User: Which surface of the dynein light chain roadblock does this nanobody cover?

Target: MAEVEETLKRIQSQKGVQGIIVVNSEGIPIKSTVDNSTTMQYAGLMHNLIMKARGTVRDIDPQNDLTFLRIRSKKNEIMVAPDKDYFLIVIQNPTE

Starting nanobody: QVQLVESGGGLVQAGGSLRLSCAASGYTDNFLIMGWFRQAPGKEREGVAAMILKIGLLLYADSVKGRFTISRDKGKNTVYLQMDSLKPEDTATYYCAALVISSSGKLTVHWGQGTQVTVSS

Predicted structure:
Amino acid sequence: MAEVEETLKRIQSQKGVQGIIVVNSEGIPIKSTVDNSTTMQYAGLMHNLIMKARGTVRDIDPQNDLTFLRIRSKKNEIMVAPDKDYFLIVIQNPTE
Amino acid sequence: QVQLVESGGGLVQAGGSLRLSCAASGYTDNFLIMGWFRQAPGKEREGVAAMILKIGLLLYADSVKGRFTISRDKGKNTVYLQMDSLKPEDTATYYCAALVISSSGKLTVHWGQGTQVTVSS
């Protein structure tokens, strides 16, 4: 467990990454490189948003499924990648 | 079960190139991150390059950006590190690492045995 946290922080210390959060399929954080209040905020908000985005993709085409969501704002870029057992949130500096 | 095998290390003159490979076995669909770390004698292990596999995000240490390129085989859990314009300060043991999550949500880190890269002047 300490090895996982150390590895995530070394990855986060690479240029351009503000945070990495792993969340279970129910929206509960498993591991995070950022503080608890930020972790809980992102986990809850992104869980709700990705469920809506998946619904939208399937409403447009029932044979399709969302693979990831990218949200660019003035201060950062949030990338959310869903899976059946978890979803991954990466917060990074804007690159474009 | 998860096993990582590095290859491609060796001795090279400054300015030269090497390509490292890391083949992952143990057949899990839940590899989150694969990357390369290095450790020189007397120094701490440091991150070199990483890929967040699900989204294809590439991350590099400042010291190697523009010279090293991480990539993967499509559809495989194999990653590469192309190392160009090598410098003596790149001399280190290079380790492949993978962050894996189980269906129960357990996170584990797996390391290869390392491959030596030596850059002579």

Reply: It covers the target's N-terminal helix, including Val4, Thr7 and Ile11, and a largely hydrophobic strand surface, including Val22, Met79, Ala81 and Val90. Numbering is sequential along each chain, not by an antibody scheme. All structures and binding outcomes here are computed, and none is measured.

User: Each trial alters the binder and is compared with the baseline, the best design so far. What would you anticipate from I52Y/I55R/L57Y in CDR2?

Reply: A large predicted decline, with no reliable pose. Binder Ile52 originally rests on target Val90, Ile55 on Phe68, Met79 and Ala81, and Leu57 on Gln92. Arginine may suit that greasy patch poorly, but the three effects can't be separated.

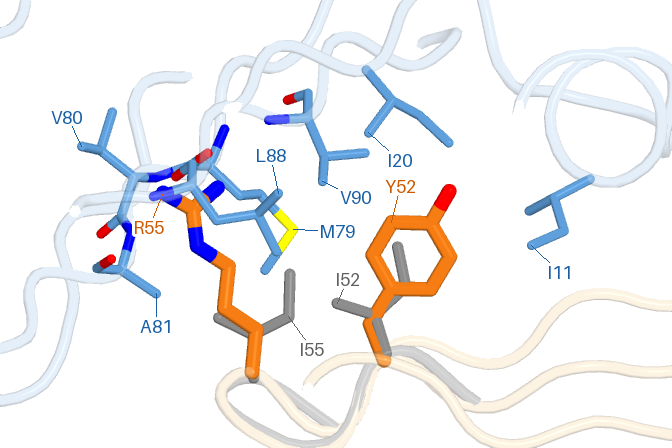
I55R and I52Y, laid onto the earlier pose near target Met79, Ala81 and Val90, with old side chains gray, new ones orange and target residues blue. Throughout, dashed lines are the polar contacts of just the one model drawn; the text goes by what most predictions agree on, which may be fewer bonds.

User: What happens to affinity with I33K in CDR1?

Reply: Predicted affinity falls sharply, and no dependable pose emerges. Binder Ile33 lies against target Ile11, so lysine probably puts a charge where a nonpolar group is needed.

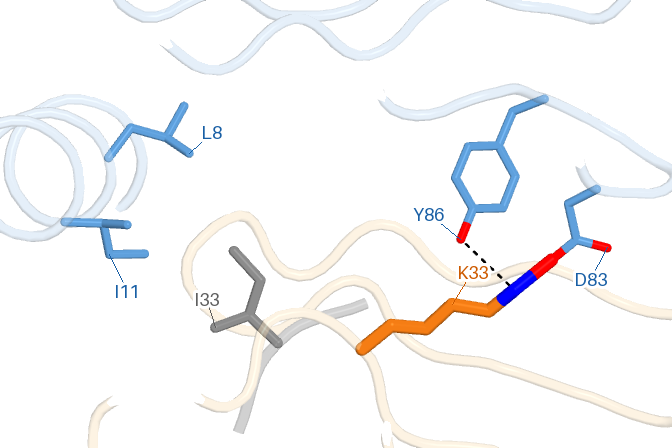
I33K near target Leu8, Ile11, Asp83 and Tyr86.

User: Before I order I52P/I55R/S103R, does it hurt binding?

Reply: Yes, badly, by prediction, and the pose is uncertain. Arginine again replaces a hydrophobic contact, and proline may distort CDR2. Binder Ser103, in CDR3, only grazes target Asp85 in the baseline. No single culprit is isolated.

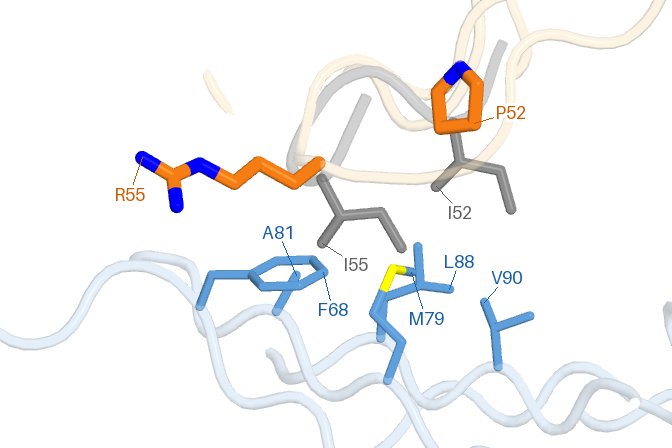
I55R and I52P near target Phe68, Met79 and Val90.

User: What would you expect from S103K alone?

Reply: Essentially no predicted change. Like serine, lysine merely brushes target Asp85, forming no salt bridge despite the opposite charges. The baseline stays.

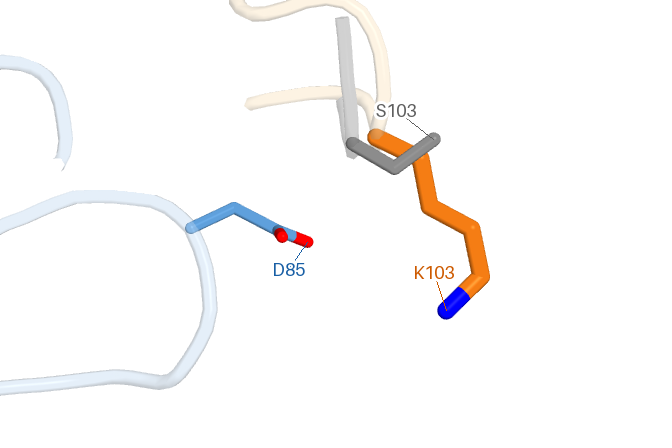
S103K beside target Asp85.

User: How does affinity respond to K54L/I55W/L107W?

Reply: Modelled affinity drops steeply, with no trustworthy pose. In the baseline, binder Lys54 skims target Ala81 and Asp83, while Leu107 in CDR3 meets Val4, Ile30 and Lys31. Two tryptophans may simply be too bulky.

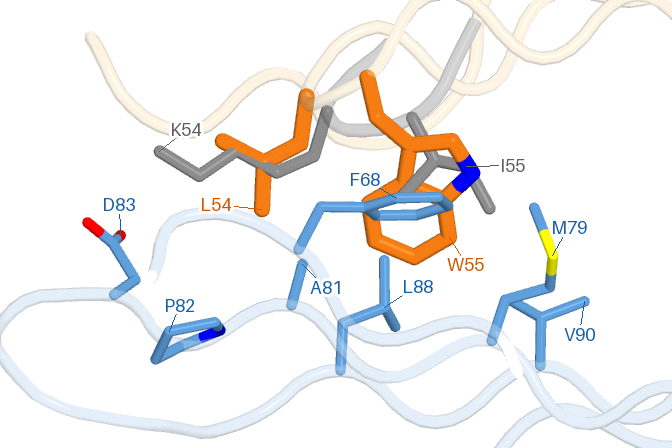
I55W and K54L near target Phe68, Ala81 and Asp83.

User: Does L57Y by itself hurt?

Reply: No, it's predicted to be neutral. Tyrosine keeps the contact with target Gln92, adds a hydrogen bond to it and reaches Met79, yet earns no place in the baseline. This suggests the first trial's loss involves positions 52 or 55.

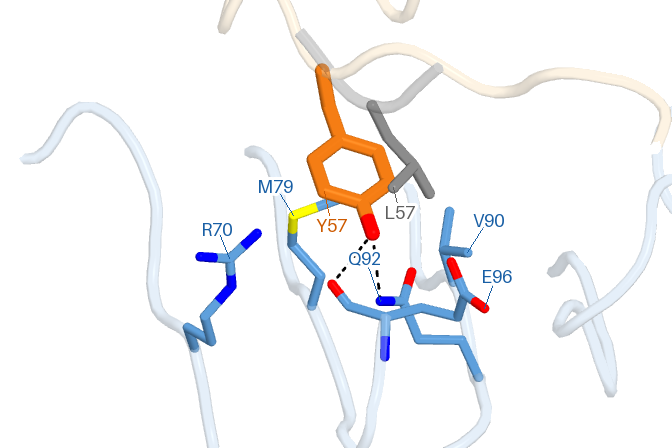
L57Y near target Met79, Val90 and Gln92.

User: If you tried I55M, what would you anticipate?

Reply: A predicted improvement, making this the baseline. Methionine gives up target Phe68, keeps Met79 and Ala81, and adds Val80, Leu88 and Val90. Its flexible, unbranched chain probably settles farther across the hydrophobic strands.

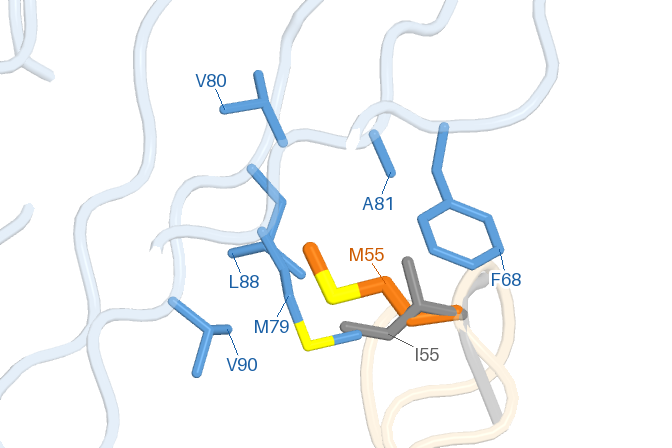
I55M among target Met79, Val80, Ala81, Leu88 and Val90.

User: What happens with L99I/G105S/L107V in CDR3?

Reply: Predicted affinity rises, and all three carry forward. Binder Ile99 adds target Thr7 to the Leu8 contact, and Ser105 lightly touches Asn24 and Asp85 as well as Ile30. Val107 keeps target Val4 and Lys31 but releases Val22 and Ile30. Compact side chains may seat the loop better, though the credit belongs to the set.

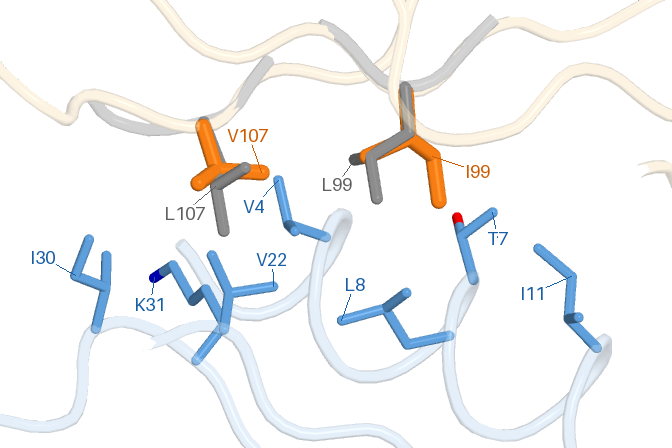
L107V and L99I near target Val4, Thr7, Leu8 and Lys31.

User: Before I order V107F, does it hurt?

Reply: Yes, predicted binding suffers. Phenylalanine regains target Val22 and Ile30, but binder Leu32 moves from target Val22 to Leu88, and binder Tyr60 loses its backbone hydrogen bond to target Gln14. The ring seems to gain contacts at its neighbors' expense.

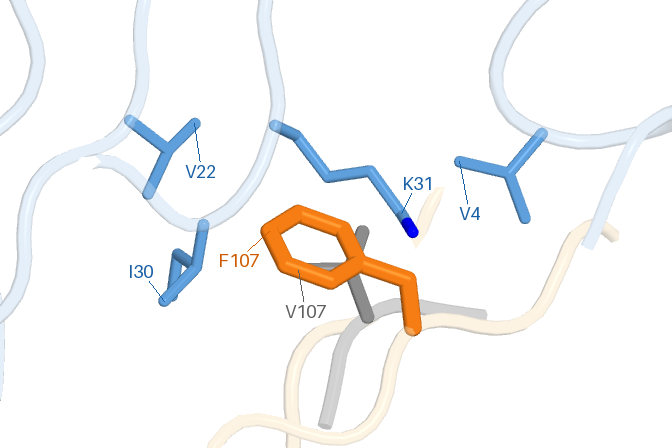
V107F near target Val4, Val22, Ile30 and Lys31.

User: What would you expect from K106T?

Reply: Essentially no predicted change, so the baseline stands. Neither side chain at this CDR3 position makes lasting contact with the target.

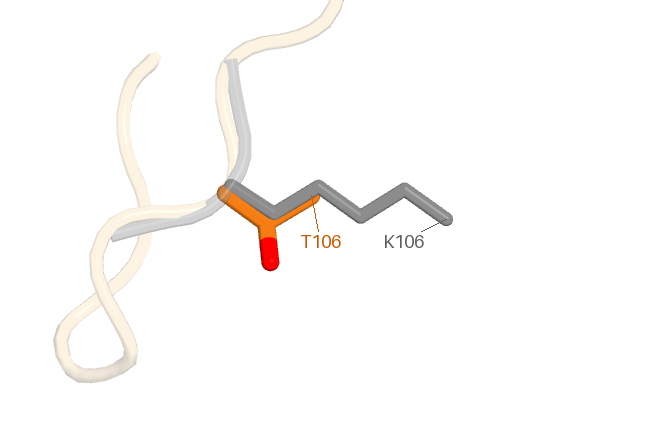
K106T, with no target residue close enough to draw.

User: What does M55L do to affinity?

Reply: It holds steady in the prediction. Leucine keeps target Met79, Ala81 and Val90, trading Val80 and Leu88 for Phe68. Either nonpolar chain appears to suit the patch, and methionine stays.

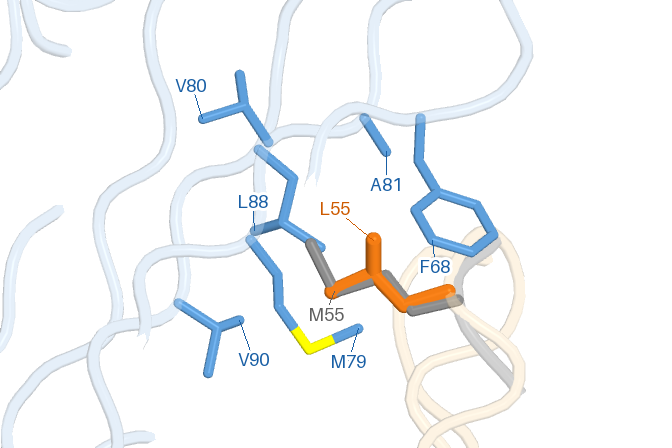
M55L among target Phe68, Met79, Ala81 and Val90.

User: Would L59Y/I101V/S105Y hurt binding?

Reply: Yes, the predicted loss is large. Binder Tyr59, in CDR2, keeps target Gln14 and Val17 and hydrogen-bonds to Gln92. Val101 retains target Tyr86, while Tyr105 presses on Asn24, Ile30 and Asp85 and hydrogen-bonds to Ser25. However, binder Leu57 loses target Gln92, and binder Tyr60 loses a backbone hydrogen bond with target Lys15. The added rings may disturb the overall fit.

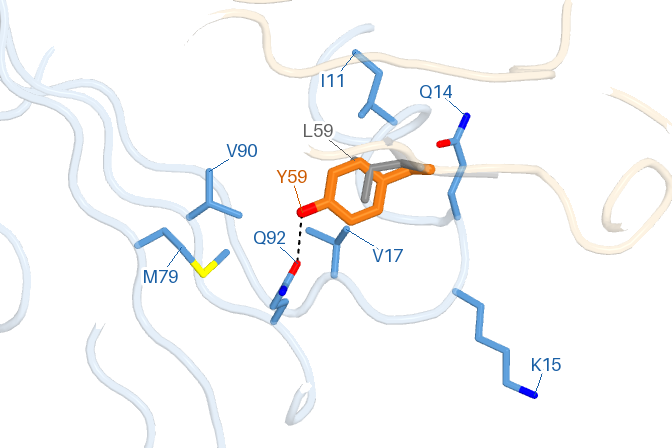
L59Y near target Gln14, Val17 and Gln92.

User: What would you anticipate from V107Y?

Reply: A large predicted decline. Tyrosine adds target Val22 and Ile30, as phenylalanine does, and again displaces binder Leu32. Binder Phe37 also loses target Thr7, and Tyr60 its bond with target Lys15. Crowding plausibly explains both rings, and the hydroxyl may add a burial cost.

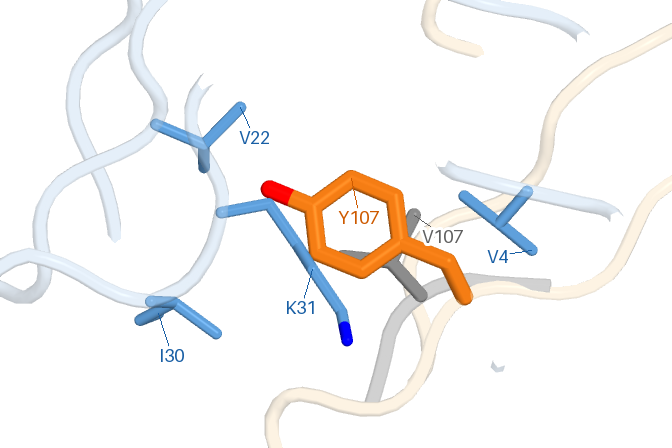
V107Y near target Val4, Val22, Ile30 and Lys31.

User: What happens to affinity with L32M in CDR1?

Reply: Computed affinity holds steady. Methionine covers target Val22 and Tyr86 just as leucine does, so the baseline keeps leucine.

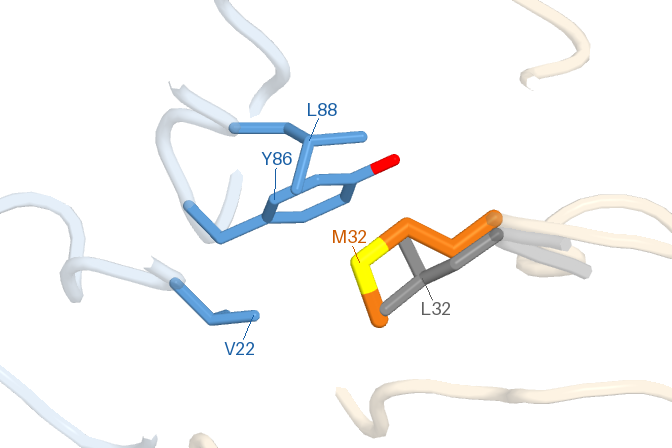
L32M near target Val22, Tyr86 and Leu88.

User: Before I order I33M/S103P/V109Y, does it hurt?

Reply: Yes, severely, in the prediction. Binder Met33 moves from target Ile11 to Leu8, and Pro103 still only grazes Asp85. Tyr109, in CDR3, keeps target Val4 but loses Glu3 and Thr7. Despite some new contacts, binder Ile52 and Leu57 lose target Val90 and Gln92, suggesting a poorer fit that can't be pinned on one substitution.

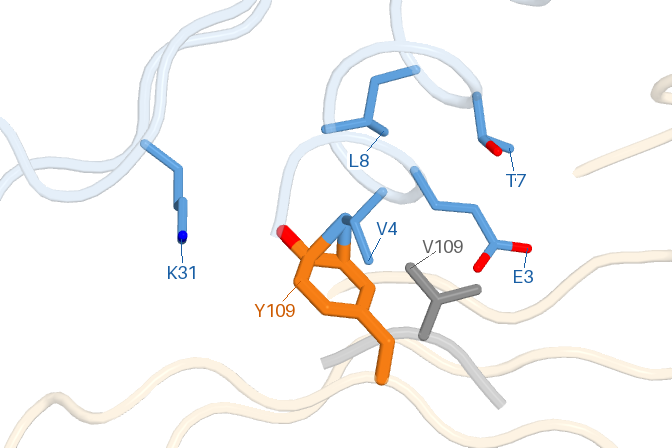
V109Y near target Glu3, Val4 and Thr7.

User: What would you expect from K54T/I99Y/I101V?

Reply: A large predicted decline. Thr54 gives up the salt bridge that binder Lys54 makes with target Asp83 in this baseline, while Val101 keeps Tyr86. Tyr99 adds target Val4, Ile11 and a hydrogen bond to Thr7, but binder Ile33, Ile52 and Leu57 lose contacts. The missing charge, the extra bulk or both could be responsible.

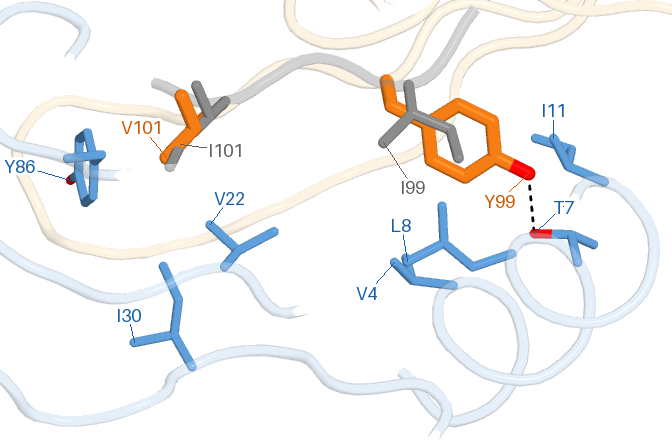
I99Y and I101V near target Thr7, Ile11 and Tyr86.

User: How does affinity respond to L57A?

Reply: Predicted affinity falls. Leucine rests on target Met79 and Gln92, whereas alanine hardly reaches Met79. Since tyrosine is tolerated, this position seems to need enough side chain to span the gap.

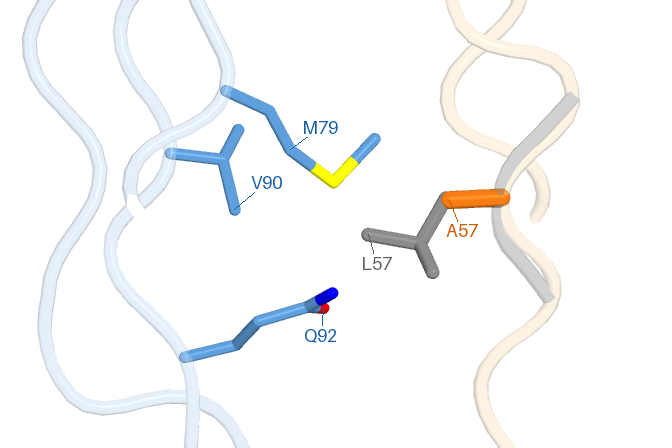
L57A near target Met79, Val90 and Gln92.

User: Does L59G hurt binding?

Reply: No, it's predicted to help, and it becomes the baseline. Leucine's packing on target Gln14 and Val17 gives way to glancing contact with Arg10, Ile11 and Gln14, and the pose shifts. Binder Phe31 gains a backbone hydrogen bond to target Tyr86, Leu32 moves from Val22 to Leu88, and Ile33 from Ile11 to Thr7, which binder Phe37 releases. Removing the side chain may let the nanobody reseat, though the contacts alone don't explain the gain.

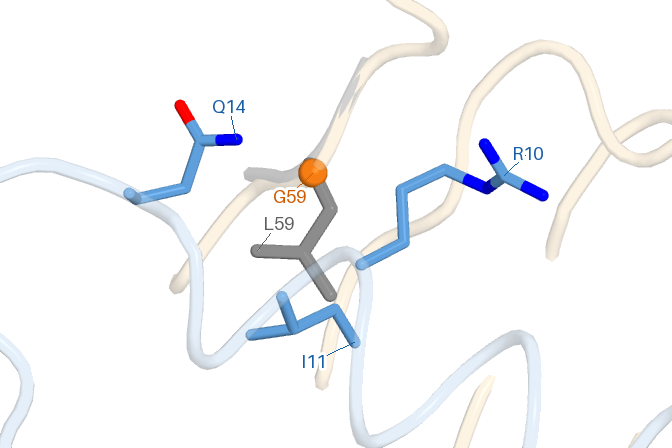
L59G near target Arg10, Ile11 and Gln14, with the old binder laid onto the new pose.

User: Which design is best overall?

Reply: The one carrying I55M/L59G/L99I/G105S/L107V. It is predicted to bind far better than the start, with a confidently modelled interface.

Final nanobody: QVQLVESGGGLVQAGGSLRLSCAASGYTDNFLIMGWFRQAPGKEREGVAAMILKMGLLGYADSVKGRFTISRDKGKNTVYLQMDSLKPEDTATYYCAAIVISSSSKVTVHWGQGTQVTVSS

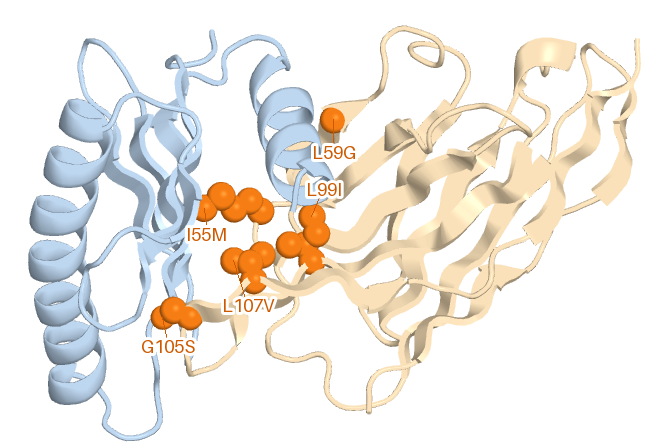
The final complex, with the target pale blue, the binder pale orange and side chains that differ from the start as orange spheres.

User: What does this target want from a binder?

Reply: The predictions favor moderately sized nonpolar side chains. On the strands, binder position 55 suits methionine or leucine over target Met79, Ala81 and Val90. Beside it, binder Ile52 covers target Ile11, Ile20 and Leu88, and position 57 needs more than alanine. Binder Leu32 and Ile101 flank target Tyr86.

Against the helix, the favored design sets binder Ile33, Ile99 and Val107 on target Val4 and Thr7, with glycine at 59 apparently making room. Its polar links include binder Lys54 to target Asp83, Arg45 to Glu3 and Ser105 to Asn24, although none is tested alone.

Avoid lysine at binder position 33 and aromatic rings at 107. Be wary of charge or great bulk at 55 and of tyrosine at 59, 99, 105 or 109, which appear only in combinations that fare poorly. On this surface, the predictions favor a good overall fit above extra contacts at any one position.